# A minibinder against a Streptomyces universal stress protein

The target was a universal stress protein from Streptomyces.

Target sequence: MIVLGSRKLSARQELFTAASVALPVTAHAHCPVVVVREWEHTVVAEPYLVVGVDGSPASQAAVDFAFEEAELRGAQVRALSVWQRPLLGVLDEEKALGECRETLYEAVAGRRESHPDVALHHEVMTGHPVEVLVRESQHALALVTGTRGLGGFAGMLLGSVSQGALHHAQCPVVTVPARDDRPSPPPH

Starting binder: HKKKKEKYFFVKGTRKRKGGESLPFIVFFFPRNDDDDDDDVLERIERFLYRFFGKNLESFEVFQ

Predicted structure:
């Protein structure tokens, strides 16, 4: 007989409720917001921060935050970009992944120069962005996200990745607004 | 179907950036164990804040 189901359901309800309480503040904050649910969260001996990167202004602010905190803590940065295969597919998957790798490299390049002592790992992964980021941050000091990504538009205050991280992550979640404290239009 | 009000603690504080600039932050804490003493929770919050922000933590206020 397995009893894990009742514990999982309780944990899921707590994560959902915590995200609902934090969402209004996170959506409008002009500063980083940290949400902590697992207070005895165990980190590994070589500490690291995970930051989700998509090239958006808010993800750039998240990268900046992650490097600053990693330097102060002697932690590594794991900068991850998650490519989600479109429902209808693409003609050349390796080209799409290559473009994603270039975007990720450009997002971290200047921070490597300003934080040369911070160990950096950067990688493009495939899958659902929230699932991948939550999985990869399971034992991290924190999962760092921008408040919204490239798909943001005028009037959008909090993106699907940051909402998903707030609902599902098992480590502290940091949401970082863009340095400009007004909503940004979409890149195009 | 209504959800019970989540018990949580709200922290406003400041941290110091390299170069001396004071930066604000917000933290939400959602205790998992409803049986915990509130004094134990406050001690754990303080411990987390010092672990998370380290020597750059300037000030903070805890609200419930």
């Amino acid at each position: 007989m397995i009893v894990l189901g009742s514990r999982k359901l309780s944990a899921r309800q707590e994560l959902f409720t915590a995200a609902s309480v934090a969402l209004p503040v996170t959506a409008h904050a002009h500063c980083p917001v940290v949400v902590v649910r697992e207070w005895e969260h165990t980190v590994v001996a070589e500490p690291y921060l995970v930051v989700g990167v998509d090239g958006s202004p808010a993800s750039q602010a998240a990268v900046d935050f992650a490097f600053e905190e990693a330097e102060l803590r002697g932690a590594q940065v794991r900068a991850l970009s998650v490519w989600q295969r479109p429902l209808l597919g693409v003609l050349d998957e390796e080209k799409a992944l290559g473009e994603c790798r270039e975007t990720l490299y450009e997002a971290v390049a200047g921070r490597r120069e300003s934080h040369p002592d911070v160990a950096l790992h950067h990688e493009v992964m495939t899958g659902h962005p929230v699932e991948v980021l939550v999985r990869e941050s399971q034992h991290a000091l924190a999962l760092v996200t921008g408040t919204r990504g490239l798909g943001g538009f005028a009037g959008m205050l909090l993106g699907s990745v940051s909402q998903g991280a707030l609902h599902h992550a098992q480590c502290p979640v940091v949401t970082v607004p863009a340095r400009d404290d007004r909503p940004s239009p979409p890149p195009h | 179907h209504k959800k019970k009000k989540e018990k949580y603690f709200f922290v406003k504080g400041t941290r110091k950036r390299k170069g001396g600039e004071s930066l604000p932050f917000i933290v939400f804490f959602f205790p998992r164990n409803d049986d915990d003493d509130d004094d134990d929770v406050l001690e754990r919050i303080e411990r987390f804040l010092y672990r998370f922000f380290g020597k750059n933590l300037e000030s903070f206020e805890v609200f419930q």

Every statement about binding rests on an interface prediction, with structures and outcomes alike computed rather than measured.

## The binder's second strand

The first trial changed binder I to L at position 26 and F to H at position 29. Predicted affinity decreased. I26 had lain against target V25, C31 and V33, its backbone hydrogen-bonded to P32 and V34, while F29 had covered target V36 and W39. The variant could not be placed reliably, and neither mutation could be blamed alone.

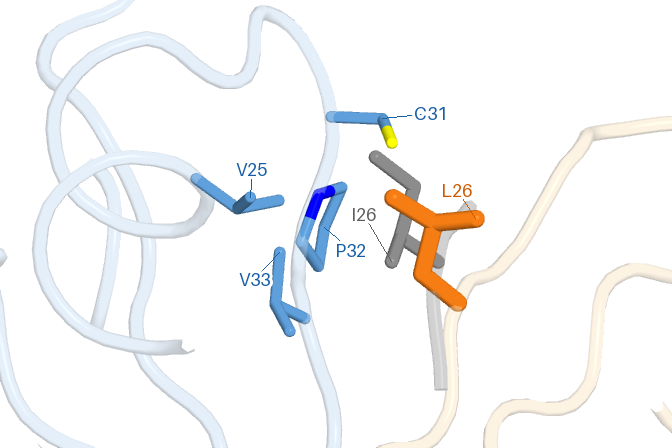
I to L at position 26 near target V25, C31, P32 and V33, with the old side chain gray, the new one orange and target residues blue. The close-ups each come from a single predicted structure, whose polar contacts are dashed; a bond that most other predictions lack is treated as absent in the text.

Changing F to K at position 25 of the starting design lowered predicted affinity. The phenylalanine had only grazed target C31 and P32, yet the variant had no dependable docked position. Such light contact did not explain the loss.

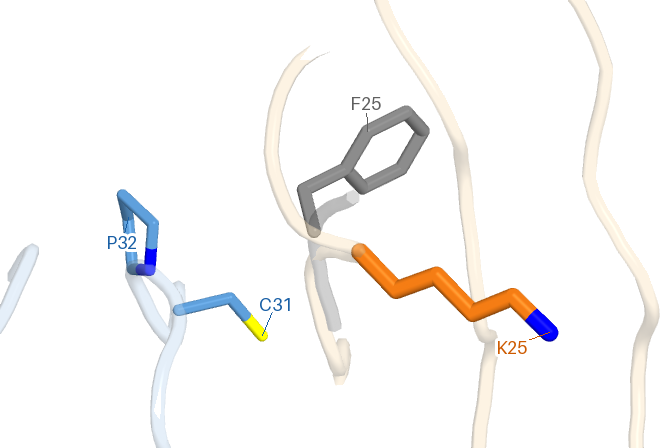
F to K at position 25, overlaid on the earlier design's pose, beside target C31 and P32.

With F to K at position 29, predicted affinity held level. Lysine kept the contacts with target V36 and W39, added R37 and E38, and hydrogen-bonded to the R37 backbone. The binder shifted, gaining contacts through R47 and F48 but losing some through F28 and F30. Gains and losses may have cancelled, and the starting design stayed.

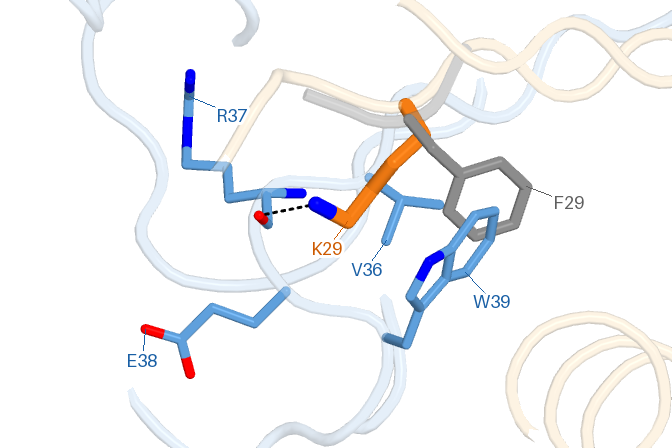
F to K at position 29, with target V36, R37, E38 and W39.

## Charged and loop positions

R to D at position 17, in the first strand, left predicted affinity about the same. Arginine had formed a salt bridge with target E68 while sitting near the like-charged R179. Aspartate merely brushed E68 and L72, so removing an attraction together with a repulsion may have had little net effect. It was not kept.

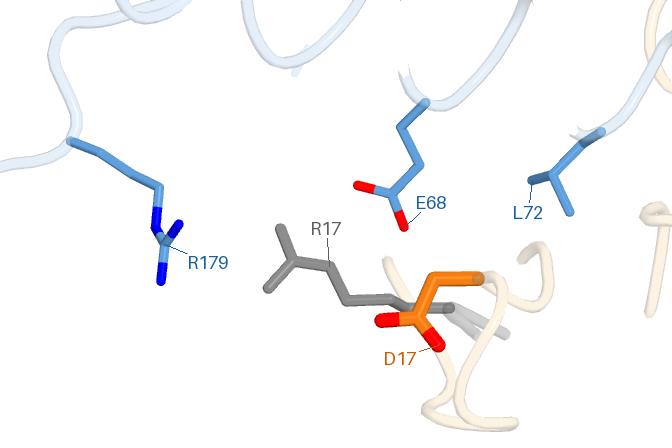
R to D at position 17, with target E68, L72 and R179.

Predicted affinity increased with R to K at position 32, in the loop after the second strand. Both side chains formed a salt bridge with target E38, leaving no clear reason for lysine's advantage. This variant became the best design so far.

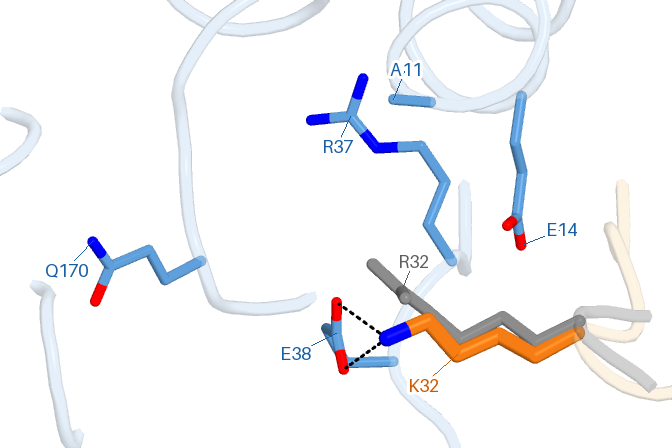
R to K at position 32, with target E38 and neighbors including E14 and R37.

The next trial changed R to M at position 17, and predicted affinity decreased. No trustworthy pose emerged. Since aspartate had been tolerated, losing the bridge to target E68 seemed an insufficient cause; a hydrophobic residue may simply have suited these charged surroundings poorly.

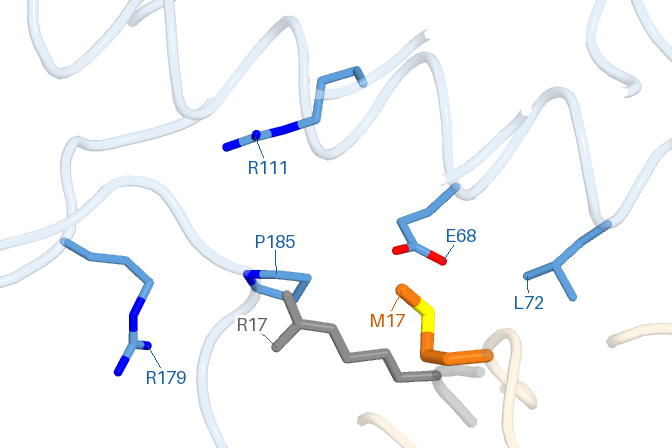
R to M at position 17, with target residues including E68, L72 and R179.

R to K at position 17 made no appreciable difference to predicted affinity. Lysine rested against target E68 without the salt bridge and remained near R179. This again suggested that the bridge was dispensable, though arginine was retained.

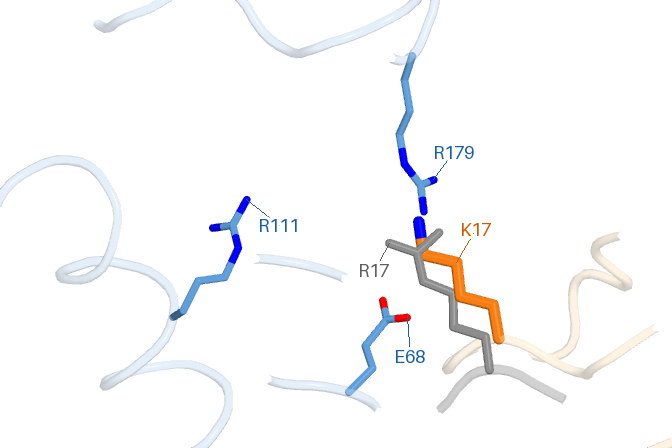
R to K at position 17, with target E68, R111 and R179.

Two mutations came together next, R to F at position 15 and P to K at position 31. Predicted affinity increased greatly. In the first strand, R15 had touched target F65 and paired with E69, whereas F15 settled on target P32, whose ring offers an aromatic side chain a nonpolar surface. Loop residue K31 largely gave up proline's contact with target W39.

As the binder shifted, its F9 reached target W39, its R44 bridged to E40 and its F52 met E69, while its N56 left L72. The trial could not apportion credit, and both mutations entered the best design so far.

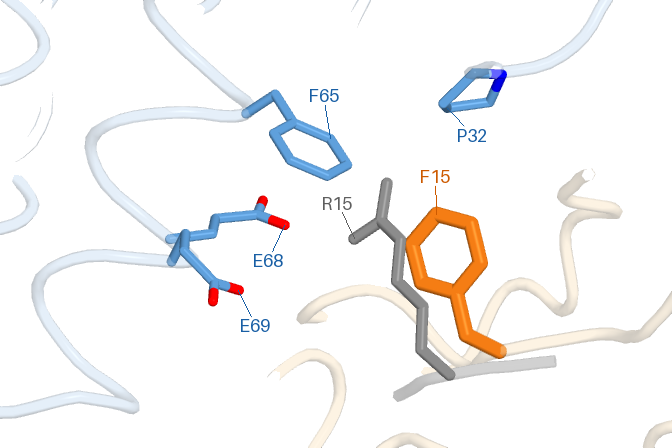
R to F at position 15, with target P32, F65, E68 and E69.

## Around the target's helix at positions 17 to 25

Combining F to W at position 30 with R to I at position 47 caused a large decrease in predicted affinity. F30 had fitted among target A18, V21, V35 and R37. Tryptophan lost both valines and a backbone hydrogen bond to W39, perhaps because it was too bulky. In the binder's helix, I47 could not replace arginine's salt bridge to target E40. The pose also moved, drawing binder F9 off W39, and either mutation could have been responsible.

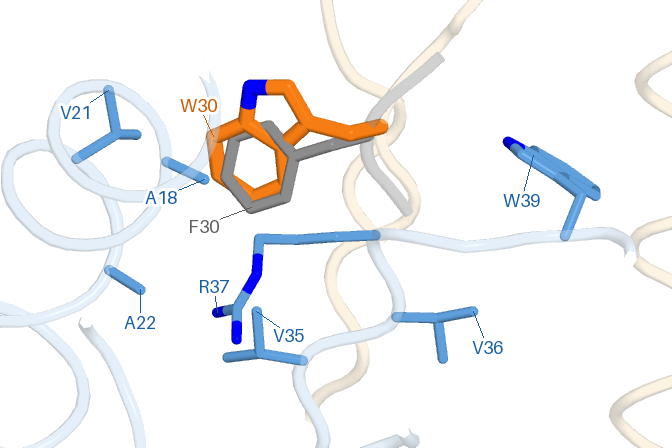
F to W at position 30, with target residues including A18, V21, V35 and R37.

Predicted affinity decreased after E to R at position 6 and Y to H at position 8, both in the binder's N-terminal loop. E6 had leaned on target T17, but arginine found no lasting partner. Histidine still touched target V21 in a shifted pose, though its smaller, polar ring may have suited valine less well. Their effects were not separated.

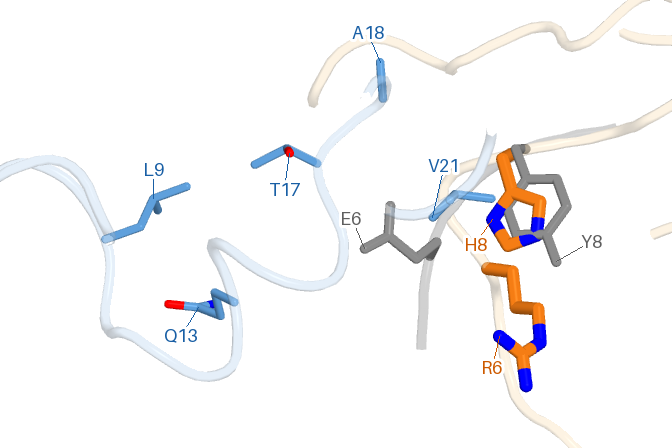
E to R at position 6 and Y to H at position 8, with target residues including T17 and V21.

F to L at position 28, midway along the second strand, increased predicted affinity. Leucine kept target A22 and V25 and the backbone bonds to V34 and V36, but relinquished V21, V33 and V35. Meanwhile binder F10 reached target V25 and binder F48 reached V34. The smaller side chain may have let its neighbors close in, and L28 joined the best design so far.

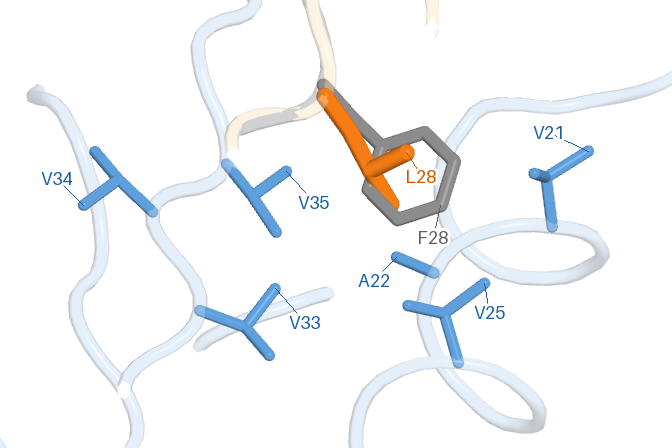
F to L at position 28, with target V21, A22, V25, V33, V34 and V35.

The pairing of L to I at position 28 and F to M at position 30 decreased predicted affinity. Isoleucine added target V33 and V35, while binder F10 moved from V25 to V21. Methionine, like tryptophan earlier, lost target V21, V35 and the backbone bond to W39. That recurrence suggested a preference for phenylalanine, although neither replacement was tried alone.

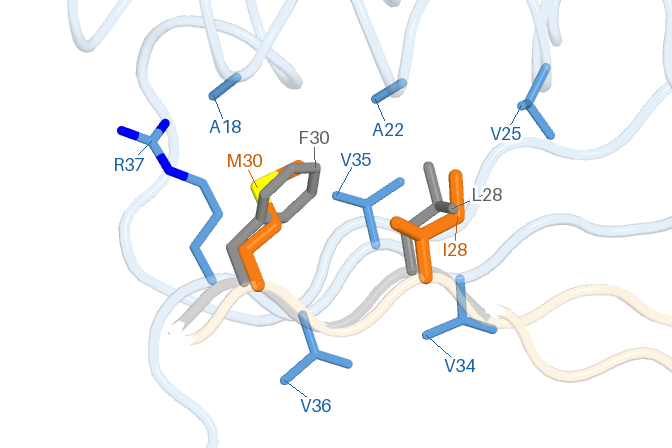
L to I at position 28 and F to M at position 30, with target residues including A18, A22, V25 and V35.

## The ends of the paired strands

When K to P at position 31 restored the starting residue, predicted affinity increased. Lysine had by then been lying on target W39, whereas proline only skimmed E38. Binder F29, F30 and R44 lost contacts with W39, but F29 met E38, L28 reached V33, and F30 formed a backbone hydrogen bond with the E38 backbone. Proline's rigidity may have helped extend the strand pairing.

This became the best design so far. It also hinted that F15 had driven the earlier joint gain, though position 28 had changed in between.

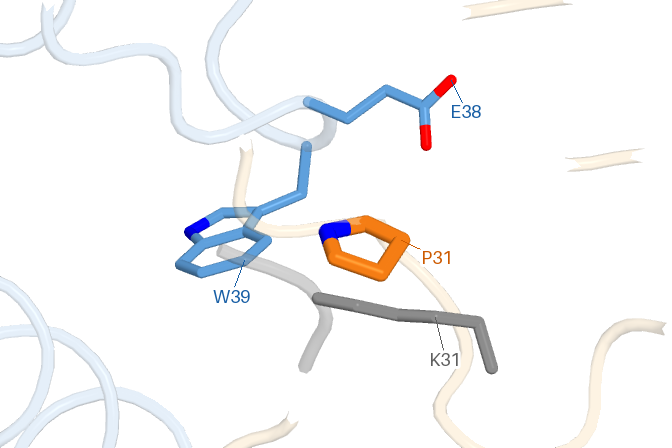
K to P at position 31, with target E38 and W39.

P to Q at position 24 left predicted affinity essentially unchanged. Both residues touched target C31 despite a shift in pose, suggesting that this end of the strand did not require proline. The mutation was not adopted.

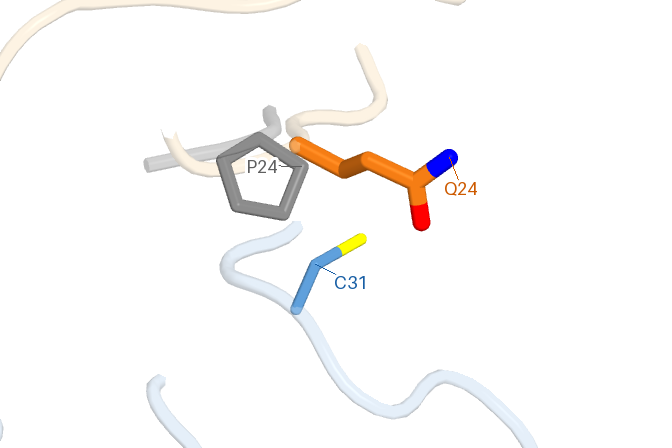
P to Q at position 24, beside target C31.

Predicted affinity stayed about level with F to Y at position 29. Tyrosine kept target V36 and E38 and added a hydrogen bond to E38, while binder L28 reached V35. Binder D36 also came near the like-charged E38, possibly offsetting these gains. F29 remained.

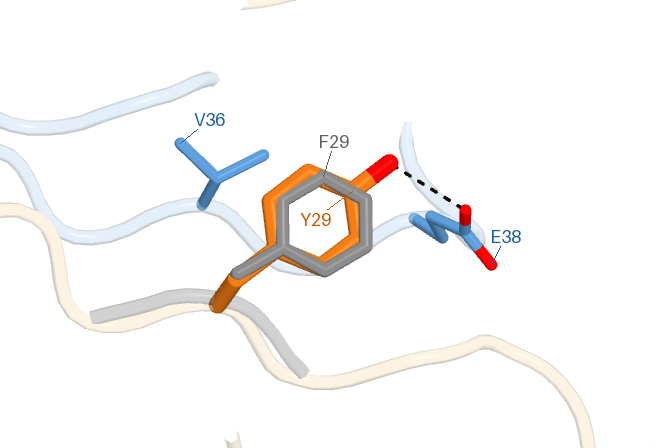
F to Y at position 29, with target V36 and E38.

## Around the target's helix at positions 64 to 73

R to N at position 51 and G to S at position 54 together had little effect on predicted affinity. In the binder's helix, asparagine preserved a backbone hydrogen bond to target R73, shedding both arginine's packing and its charge repulsion there. In the following loop, serine made fuller contact with target L72. Neither mutation was carried forward.

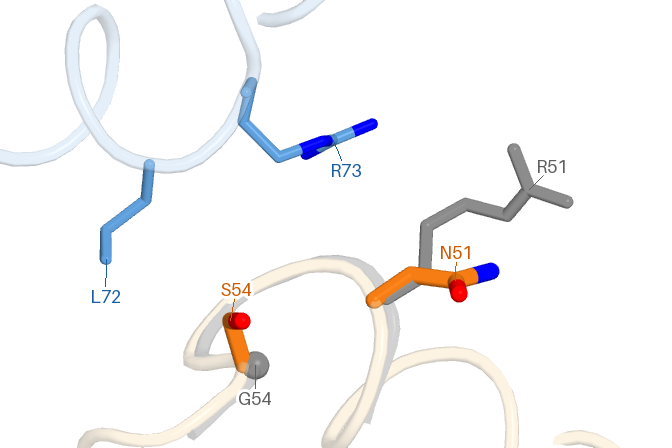
R to N at position 51 and G to S at position 54, with target L72 and R73.

With E to K at position 21 and F to W at position 52, predicted affinity decreased sharply. Reversing the charge at 21, in the second strand, removed a salt bridge to target R179. In the helix, tryptophan kept target V34 and E69 but traded F65 for A142 and V174. The pose shifted, and binder K18 lost its hydrogen bond to the target's S114 backbone. The lost bridge, the larger ring or both could have accounted for the decline.

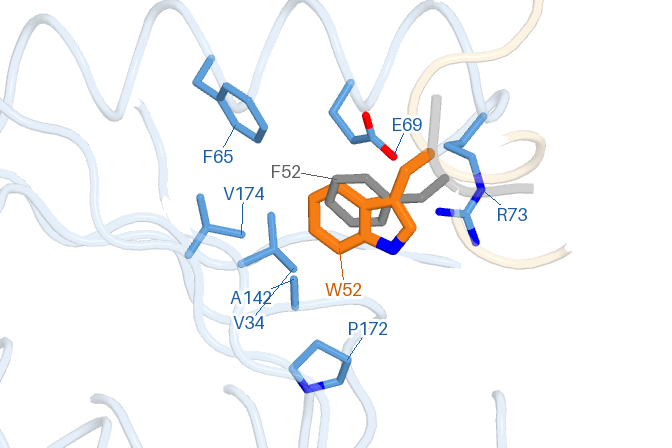
F to W at position 52, with target residues including V34, F65, E69, A142 and V174.

F to Y at position 15 produced no clear change in predicted affinity. Tyrosine touched target P32 and F65 only lightly, and binder R51 stopped packing against target R73. The hydroxyl brought no evident benefit, so F15 stayed.

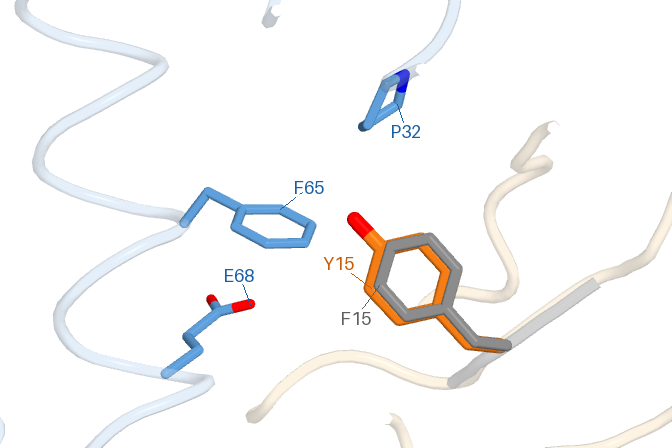
F to Y at position 15, with target P32, F65 and E68.

## The interface as a whole

The overall best design carried R to F at position 15, F to L at position 28 and R to K at position 32. Its interface was confidently modelled, and its predicted affinity was far above that of the start.

Final binder: HKKKKEKYFFVKGTFKRKGGESLPFIVLFFPKNDDDDDDDVLERIERFLYRFFGKNLESFEVFQ

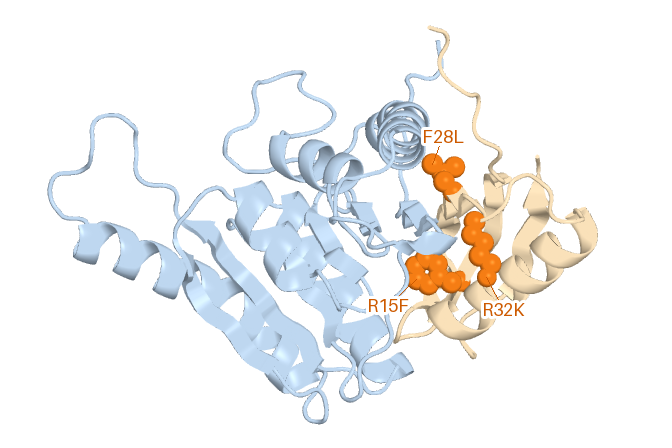
The final complex, with the target pale blue, the binder pale orange and side chains differing from the start as orange spheres.

The predictions favored a binder strand pairing its backbone with target P32, V34, V36 and E38. Hydrophobic I26, L28 and F30 lay against the target's A18, V21, A22 and V25 and its adjoining strand, with leucine preferred to phenylalanine at 28. Binder F48 and F52 covered target V34, V36 and F65, and F15 rested on P32, where tyrosine did about as well.

Around this core, the predictions favored proline over lysine at binder position 31 and lysine over arginine at 32. Binder E21 paired with target R179, and binder R44 with E38. Position 17 accepted either charge, while 24 and 29 tolerated polar replacements.

The clearest substitutions to avoid were lysine at 25 and methionine at 17. Replacing I26 or F30, enlarging F52, reversing the charge at 21, removing it at 47, or altering E6 and Y8 also accompanied lower predicted affinity, but only in paired mutations, so those warnings were less certain.